Client: The target is a TusA-like sulfurtransferase from Gammaproteobacteria: MIETLTCDAELDARGLNCPLPLLKAKMELNRLASGAVLKVIATDAGSQRDFSTFARLSGHTLLHETAESGTYTYWLRKA

The starting nanobody is: EVQLVESGGGLVQAGGSLRLSCVASGIKIEDHFLAWYRQPPGNERDWVATIIEGMTFYADSVKGRFTVSRDNAKNTLYLQMNSLEPEDTATYYCWDADDEIWGQGTLVTVSS

Computed backbone of the complex, before any changes:
Amino acid sequence: MIETLTCDAELDARGLNCPLPLLKAKMELNRLASGAVLKVIATDAGSQRDFSTFARLSGHTLLHETAESGTYTYWLRKA
Amino acid sequence: EVQLVESGGGLVQAGGSLRLSCVASGIKIEDHFLAWYRQPPGNERDWVATIIEGMTFYADSVKGRFTVSRDNAKNTLYLQMNSLEPEDTATYYCWDADDEIWGQGTLVTVSS
């Protein structure tokens, strides 16, 4: 529960449009060790589907996501 | 070692079509995030299209005209460019996000 809110790295992708948040998240995940958690902050509403699909296809785990006032936040654990 | 080599550029009249190829070595392209960028003369590189885990994304300026695809057996990324406009004139680059590697580029010139 609390562990899903902690992160080893944070990516600020606010103001970026598809597919830039996803591309930047992949680049950050490349630098992380297996099991590490990346927090991504975005404002593009399309990012919700993009990150869900990306996690499913890549094998990374989408631990948690929130959506509040046009800000979307994702916690991804590197496989 | 990872290398990306683009080809297929050339001179084409407006309304025409070209298909660019990016041949990769040292990786399996189906396992990587790959993208096409372009650099118009005198300008910065702009994102064009990307393929991520079988998902495809396009810049607004090329939607409906360009299609990114790959042939895994040939380890090749393609960019099919239809309905070309003079504004599409640029050097086109293949980029591998996972390795942060660029190809050397292939020039596309669209004349009116």
């Amino acid at each position: 529960m609390i562990e899903t809110l902690t992160c080893d790295a944070e990516l600020d992708a606010r103001g970026l449009n598809c597919p830039l948040p996803l591309l930047k998240a992949k680049m950050e995940l490349n630098r992380l060790a297996s099991g590490a958690v990346l927090k991504v902050i975005a404002t593009d509403a399309g990012s919700q589907r993009d990150f869900s699909t990306f996690a499913r296809l890549s094998g990374h785990t989408l631990l948690h996501e929130t959506a509040e006032s046009g800000t979307y936040t994702y916690w991804l654990r590197k496989a | 070692e990872v290398q990306l080599v683009e080809s297929g550029g050339g001179l084409v009249q407006a309304g025409g079509s070209l298909r660019l190829s990016c041949v990769a070595s040292g990786i399996k392209i189906e396992d990587h995030f790959l993208a096409w960028y372009r650099q118009p003369p005198g300008n910065e590189r702009d994102w064009v299209a990307t393929i991520i885990e079988g998902m495809t994304f396009y810049a607004d300026s090329v939607k409906g005209r360009f299609t990114v695809s790959r042939d895994n057996a040939k380890n090749t990324l393609y960019l099919q460019m239809n309905s070309l406009e003079p504004e599409d004139t640029a050097t086109y680059y293949c980029w591998d996000a996972d390795d942060e590697i660029w190809g050397q580029g292939t020039l596309v010139t669209v004349s009116s």

Consultant: All structures and outcomes here are computed predictions, not measurements.

Client: Numbering sequentially along each chain, is binding worse or better with F57->S in the binder?

Consultant: Worse, by prediction. F57, in CDR2, lies against the target's C18, P19, L22 and D50. With serine, no reliable binding pose emerges, probably because a small polar group cannot cover that largely nonpolar patch. The starting sequence remains the working design.

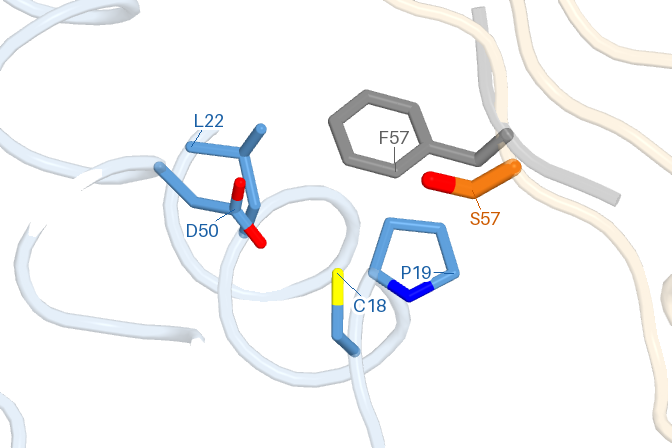
F57->S beside target C18, P19, L22 and D50, with the old side chain gray, the new one orange and target residues blue. Dashes in these pictures mark polar contacts in a single prediction; the text goes by what most predictions agree on, which may be fewer bonds.

Client: How does binding shift, if at all, with F33->R + E100->D?

Consultant: It is predicted to shift downward. F33, in CDR1, touches target L23 and K26, while E100, in CDR3, meets target M27 and forms a salt bridge with R31. The variant's placement is uncertain. Arginine may repel K26, and the shorter aspartate may miss R31, but their effects cannot be separated here.

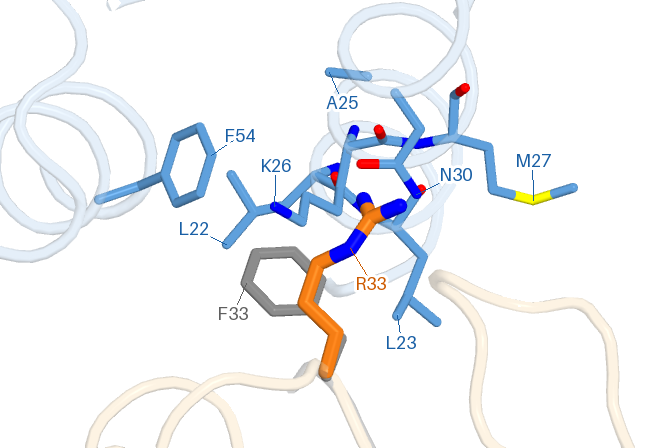
F33->R overlaid on the working design's pose, near target L23, K26 and M27.

Client: Would D98->F make the binder hold on more firmly?

Consultant: No, less firmly, as modelled. D98, in CDR3, forms a salt bridge with target K26. Phenylalanine cannot pair with that charge, which may explain why the variant finds no dependable pose.

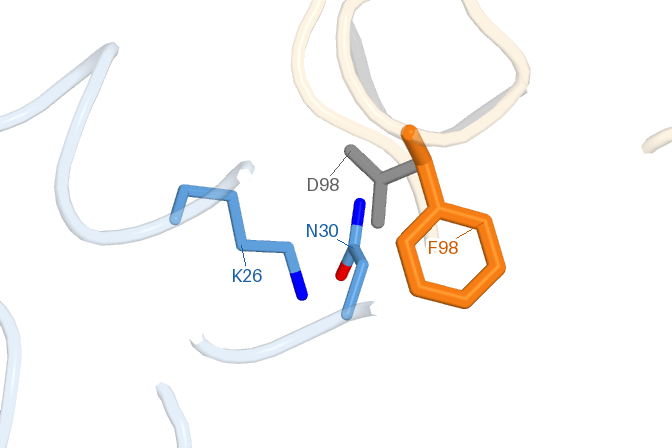
D98->F overlaid on the working design's pose, near target K26 and N30.

Client: Can you tell me whether binding gets worse or better with E100->S?

Consultant: Worse, the prediction suggests. Serine lacks the charge and reach that let glutamate engage target R31 and M27, and the complex becomes uncertain. Those contacts seem useful to the working design, which keeps E100.

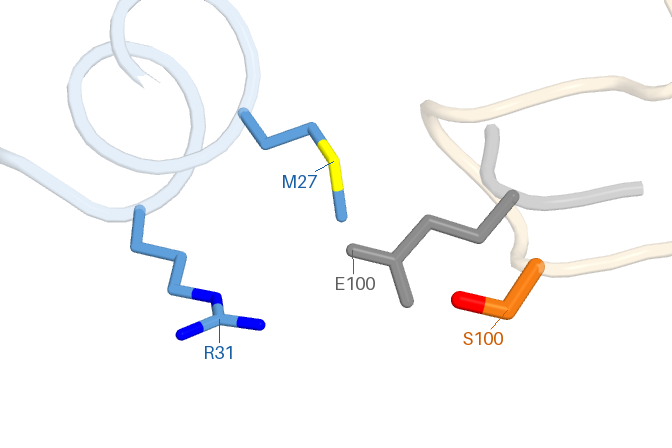
E100->S beside target M27 and R31.

Client: Is binding worse or better with F33->Y?

Consultant: Neither; predicted binding is essentially unchanged. Tyrosine keeps the contacts with target L23 and K26 and adds F54. The shared aromatic ring probably does the work, and the extra contact brings no evident benefit, so F33 stays.

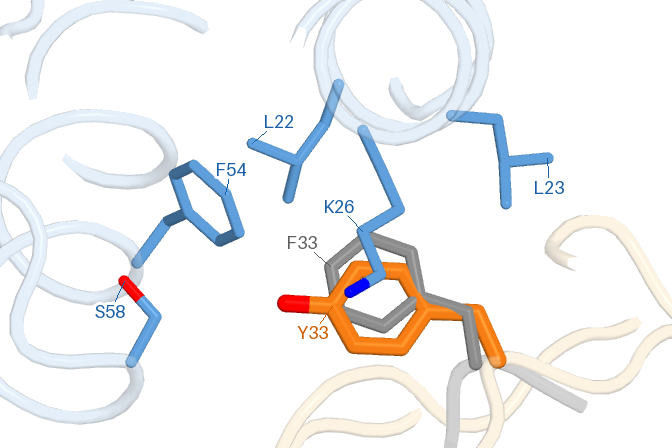
F33->Y beside target L23, K26 and F54.

Client: How does binding shift, if at all, with W95->F?

Consultant: It hardly shifts in the prediction. W95, in CDR3, rests on target M27, whereas the smaller phenylalanine makes no consistent contact. Meanwhile, target L22 trades binder I52 for F33 as a partner. The tryptophan's contact appears dispensable, but replacing it gains nothing, so it stays.

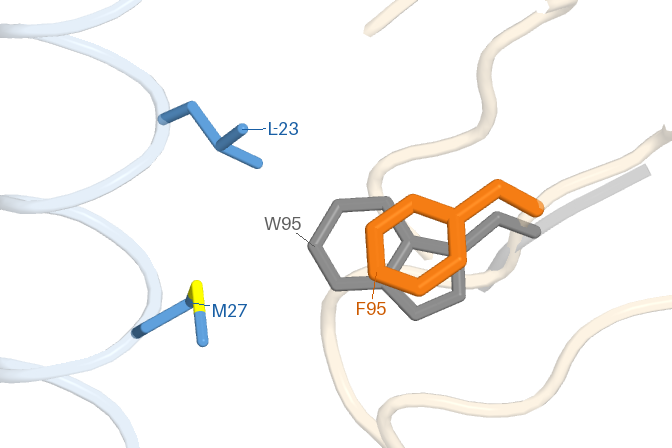
W95->F beside target L23 and M27.

Client: Would T50->L + F57->M give a firmer hold?

Consultant: No, the expected hold is about as firm as before. In CDR2, leucine touches target P19 as threonine does. Methionine keeps target P19 and D50 but loses C18 and L22. A sizeable nonpolar side chain may suffice at 57, or leucine may offset a loss there. Neither is carried forward.

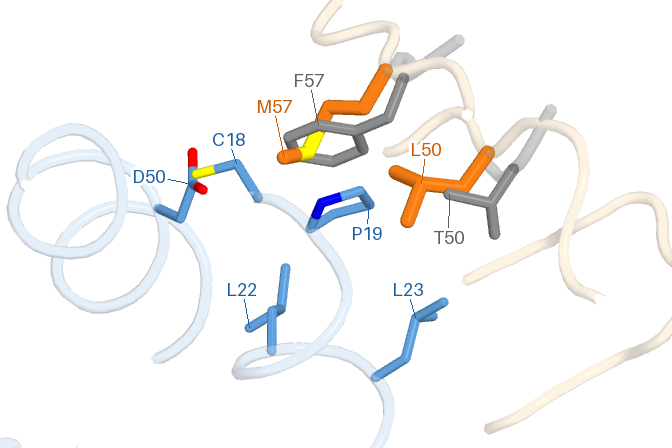
T50->L + F57->M beside target C18, P19, L22 and D50.

Client: Does binding get worse or better with E53->T?

Consultant: Most likely neither, by prediction. E53, in CDR2, lies against target L57. The threonine variant cannot be placed reliably, so contacts do not explain the tie. The working design is unchanged.

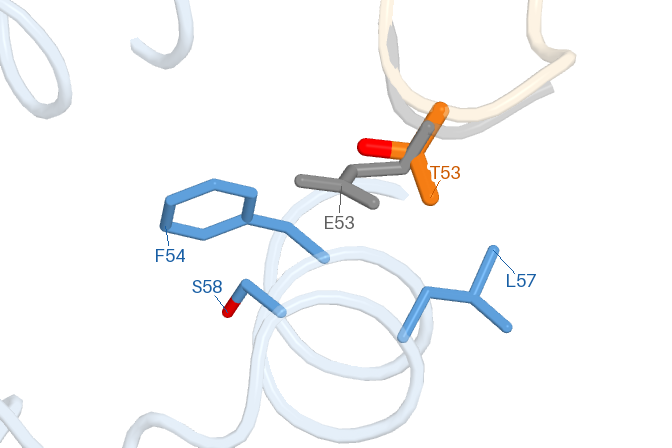
E53->T beside target F54, L57 and S58.

Client: Is binding worse or better with D98->G?

Consultant: Worse, as computed. Glycine removes the carboxylate that pairs with target K26, and no clear pose results. Since both bulky phenylalanine and tiny glycine do worse here, the lost charge is the likeliest common cause.

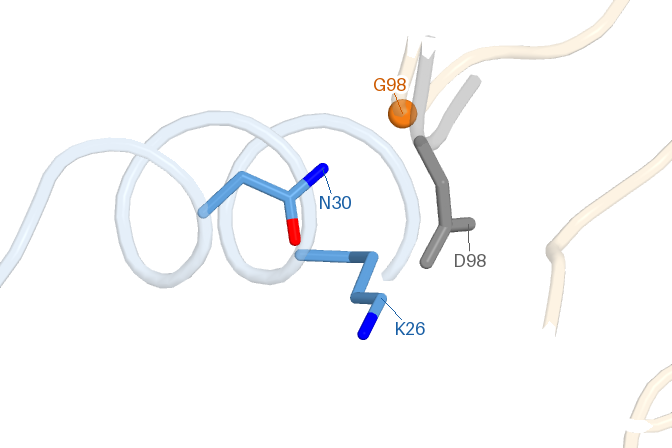
D98->G overlaid on the working design's pose, near target K26 and N30.

Client: How does binding shift, if at all, with E53->Y?

Consultant: Predicted binding shifts sharply upward. Where glutamate meets only target L57, tyrosine spans F54, L57 and S58. Its ring probably suits this largely hydrophobic stretch of helix better than a charge does. Elsewhere, binder D31 gains a backbone hydrogen bond to target K26, binder F33 reaches target P19, and binder I52 exchanges target L22 for K26. This variant becomes the working design.

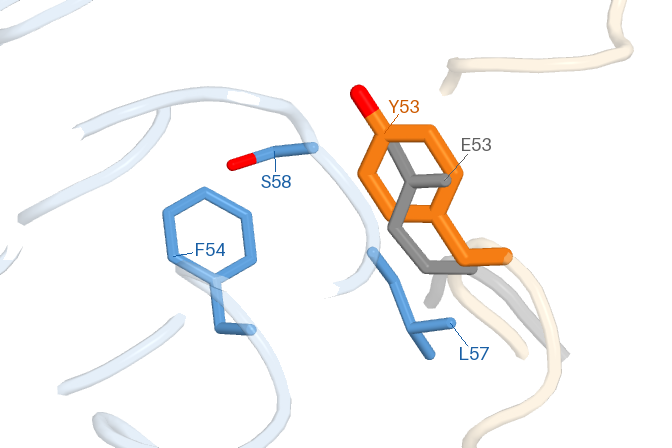
E53->Y beside target F54, L57 and S58.

Client: Would the binder hold on more firmly with Y53->I + A97->L?

Consultant: No, far less firmly, the prediction says. Y53 covers target F54, L57 and S58, and A97, in CDR3, touches target M27; the variant has no trustworthy pose. Branched isoleucine may be a poor substitute for a flat ring, or leucine may crowd M27. Neither can be blamed individually.

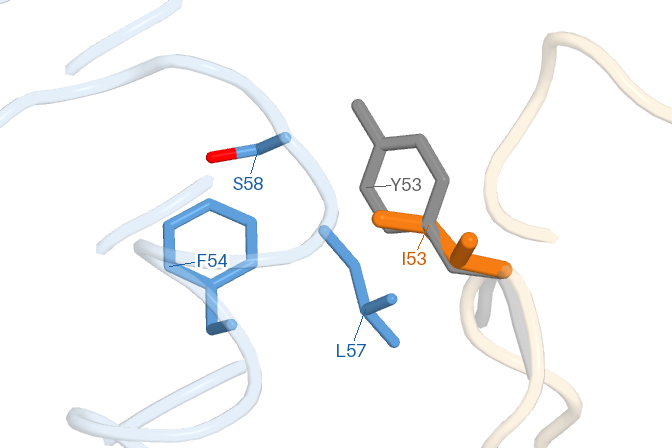
Y53->I beside target F54, L57 and S58.

Client: Can you tell me whether binding gets worse or better with I52->L?

Consultant: Better, going by the prediction. In the working design, I52 of CDR2 touches only target K26. Leucine keeps that contact and adds L22 and F54. It is the same size but branches farther from the backbone, which may fit better between these helical residues. L52 joins Y53 in the working design.

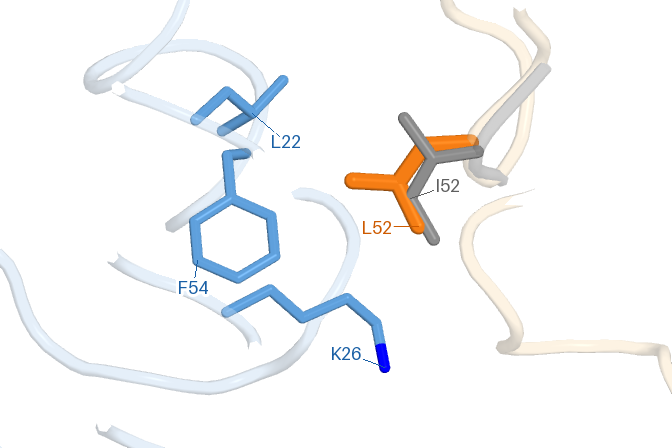
I52->L beside target L22, K26 and F54.

Client: Is binding worse or better with K28->I + G54->A?

Consultant: Better, as modelled. Binder position 28, in CDR1, has no lasting target contact with either residue, and binder position 54, in CDR2, only grazes target L57 before and after. The contacts do not explain the gain, and neither substitution can be credited alone. Both enter the working design.

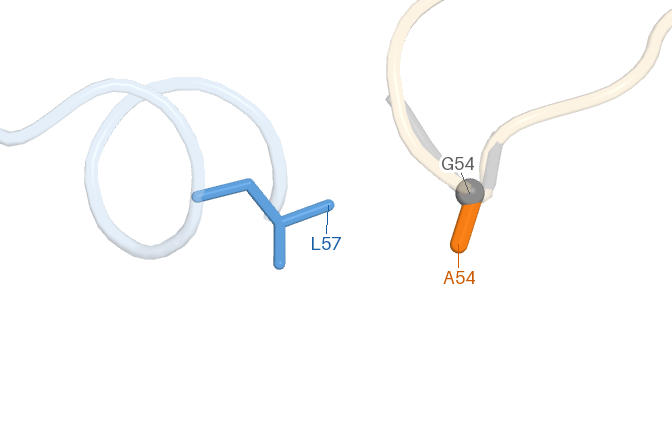
G54->A beside target L57.

Client: How does binding shift, if at all, with F33->Y + L52->Q?

Consultant: Computed binding shifts steeply downward. Binder F33 rests against target P19 and L23, and binder L52 against target L22, K26 and F54. The variant's contacts are uncertain. A polar glutamine in that greasy site is the likelier culprit, since the starting design tolerates F33->Y, though that tolerance may not carry over.

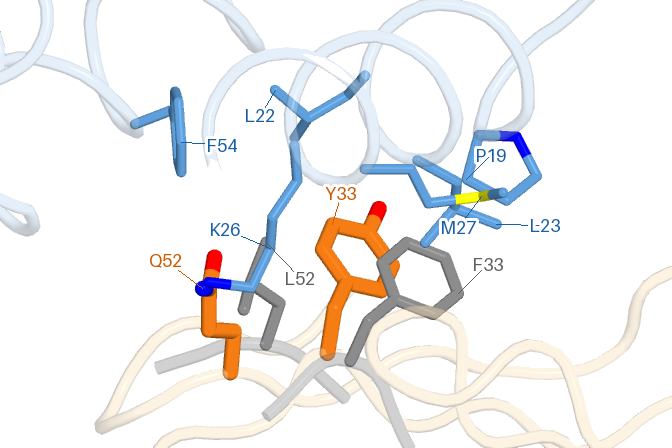
F33->Y + L52->Q beside target P19, L22, L23, K26 and F54.

Client: Would F33->R alone give a firmer hold?

Consultant: No, a far weaker one is predicted. Phenylalanine covers target P19 and L23, while arginine leaves no convincing pose. A positive charge probably suits neither that nonpolar surface nor the nearby target K26.

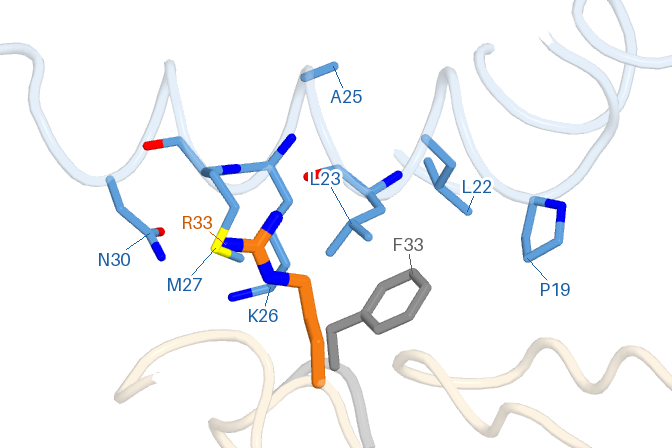
F33->R overlaid on the working design's pose, near target P19, L23 and K26.

Client: Does binding get worse or better with Y53->W?

Consultant: Much worse, by prediction. Tryptophan touches the same target residues as tyrosine, F54, L57 and S58, but binder L52 loses target L22. The larger ring may disturb neighboring packing, though the contacts alone hardly account for so large a drop. Y53 stays.

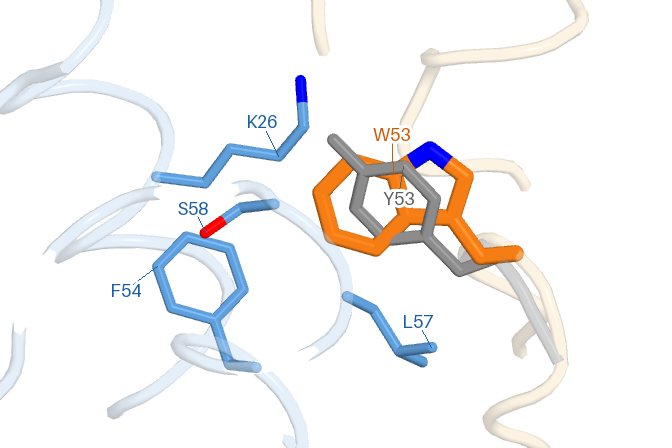
Y53->W beside target K26, F54, L57 and S58.

Client: Which design comes out best overall?

Consultant: The one carrying K28->I + I52->L + E53->Y + G54->A, predicted to bind far better than the start: EVQLVESGGGLVQAGGSLRLSCVASGIIIEDHFLAWYRQPPGNERDWVATILYAMTFYADSVKGRFTVSRDNAKNTLYLQMNSLEPEDTATYYCWDADDEIWGQGTLVTVSS

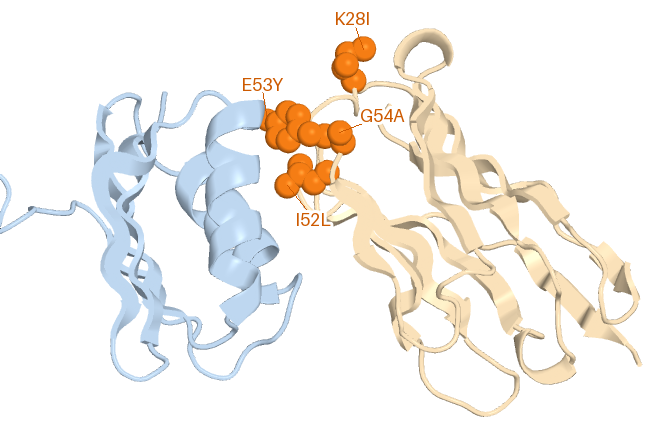
The final complex, with the target pale blue, the binder pale orange and side chains that differ from the start as orange spheres.

Client: What does this target want from a binder?

Consultant: The predictions favor a closely fitted hydrophobic surface centered on CDR2. That means tyrosine at 53 against target F54, L57 and S58, leucine at 52 against L22, K26 and F54, and phenylalanine at 57 over the target's C18 and P19 loop. Binder F33 extends this surface across target P19 and L23. Binder W47, M55, W95 and A97 add further packing, though W47 and M55 are never varied. I28 and A54 are favored as a pair, for unclear reasons.

They also favor aspartate at 98, which pairs with target K26 and hydrogen-bonds to N30; binder D31 adds a backbone hydrogen bond to the same lysine. Binder E100 seems useful at the start but is not among the final contacts.

The predictions argue against arginine at 33, serine at 57, losing the acid at 98 and, less certainly, a polar residue at 52. They also disfavor tryptophan at 53, where shape appears to matter more than bulk.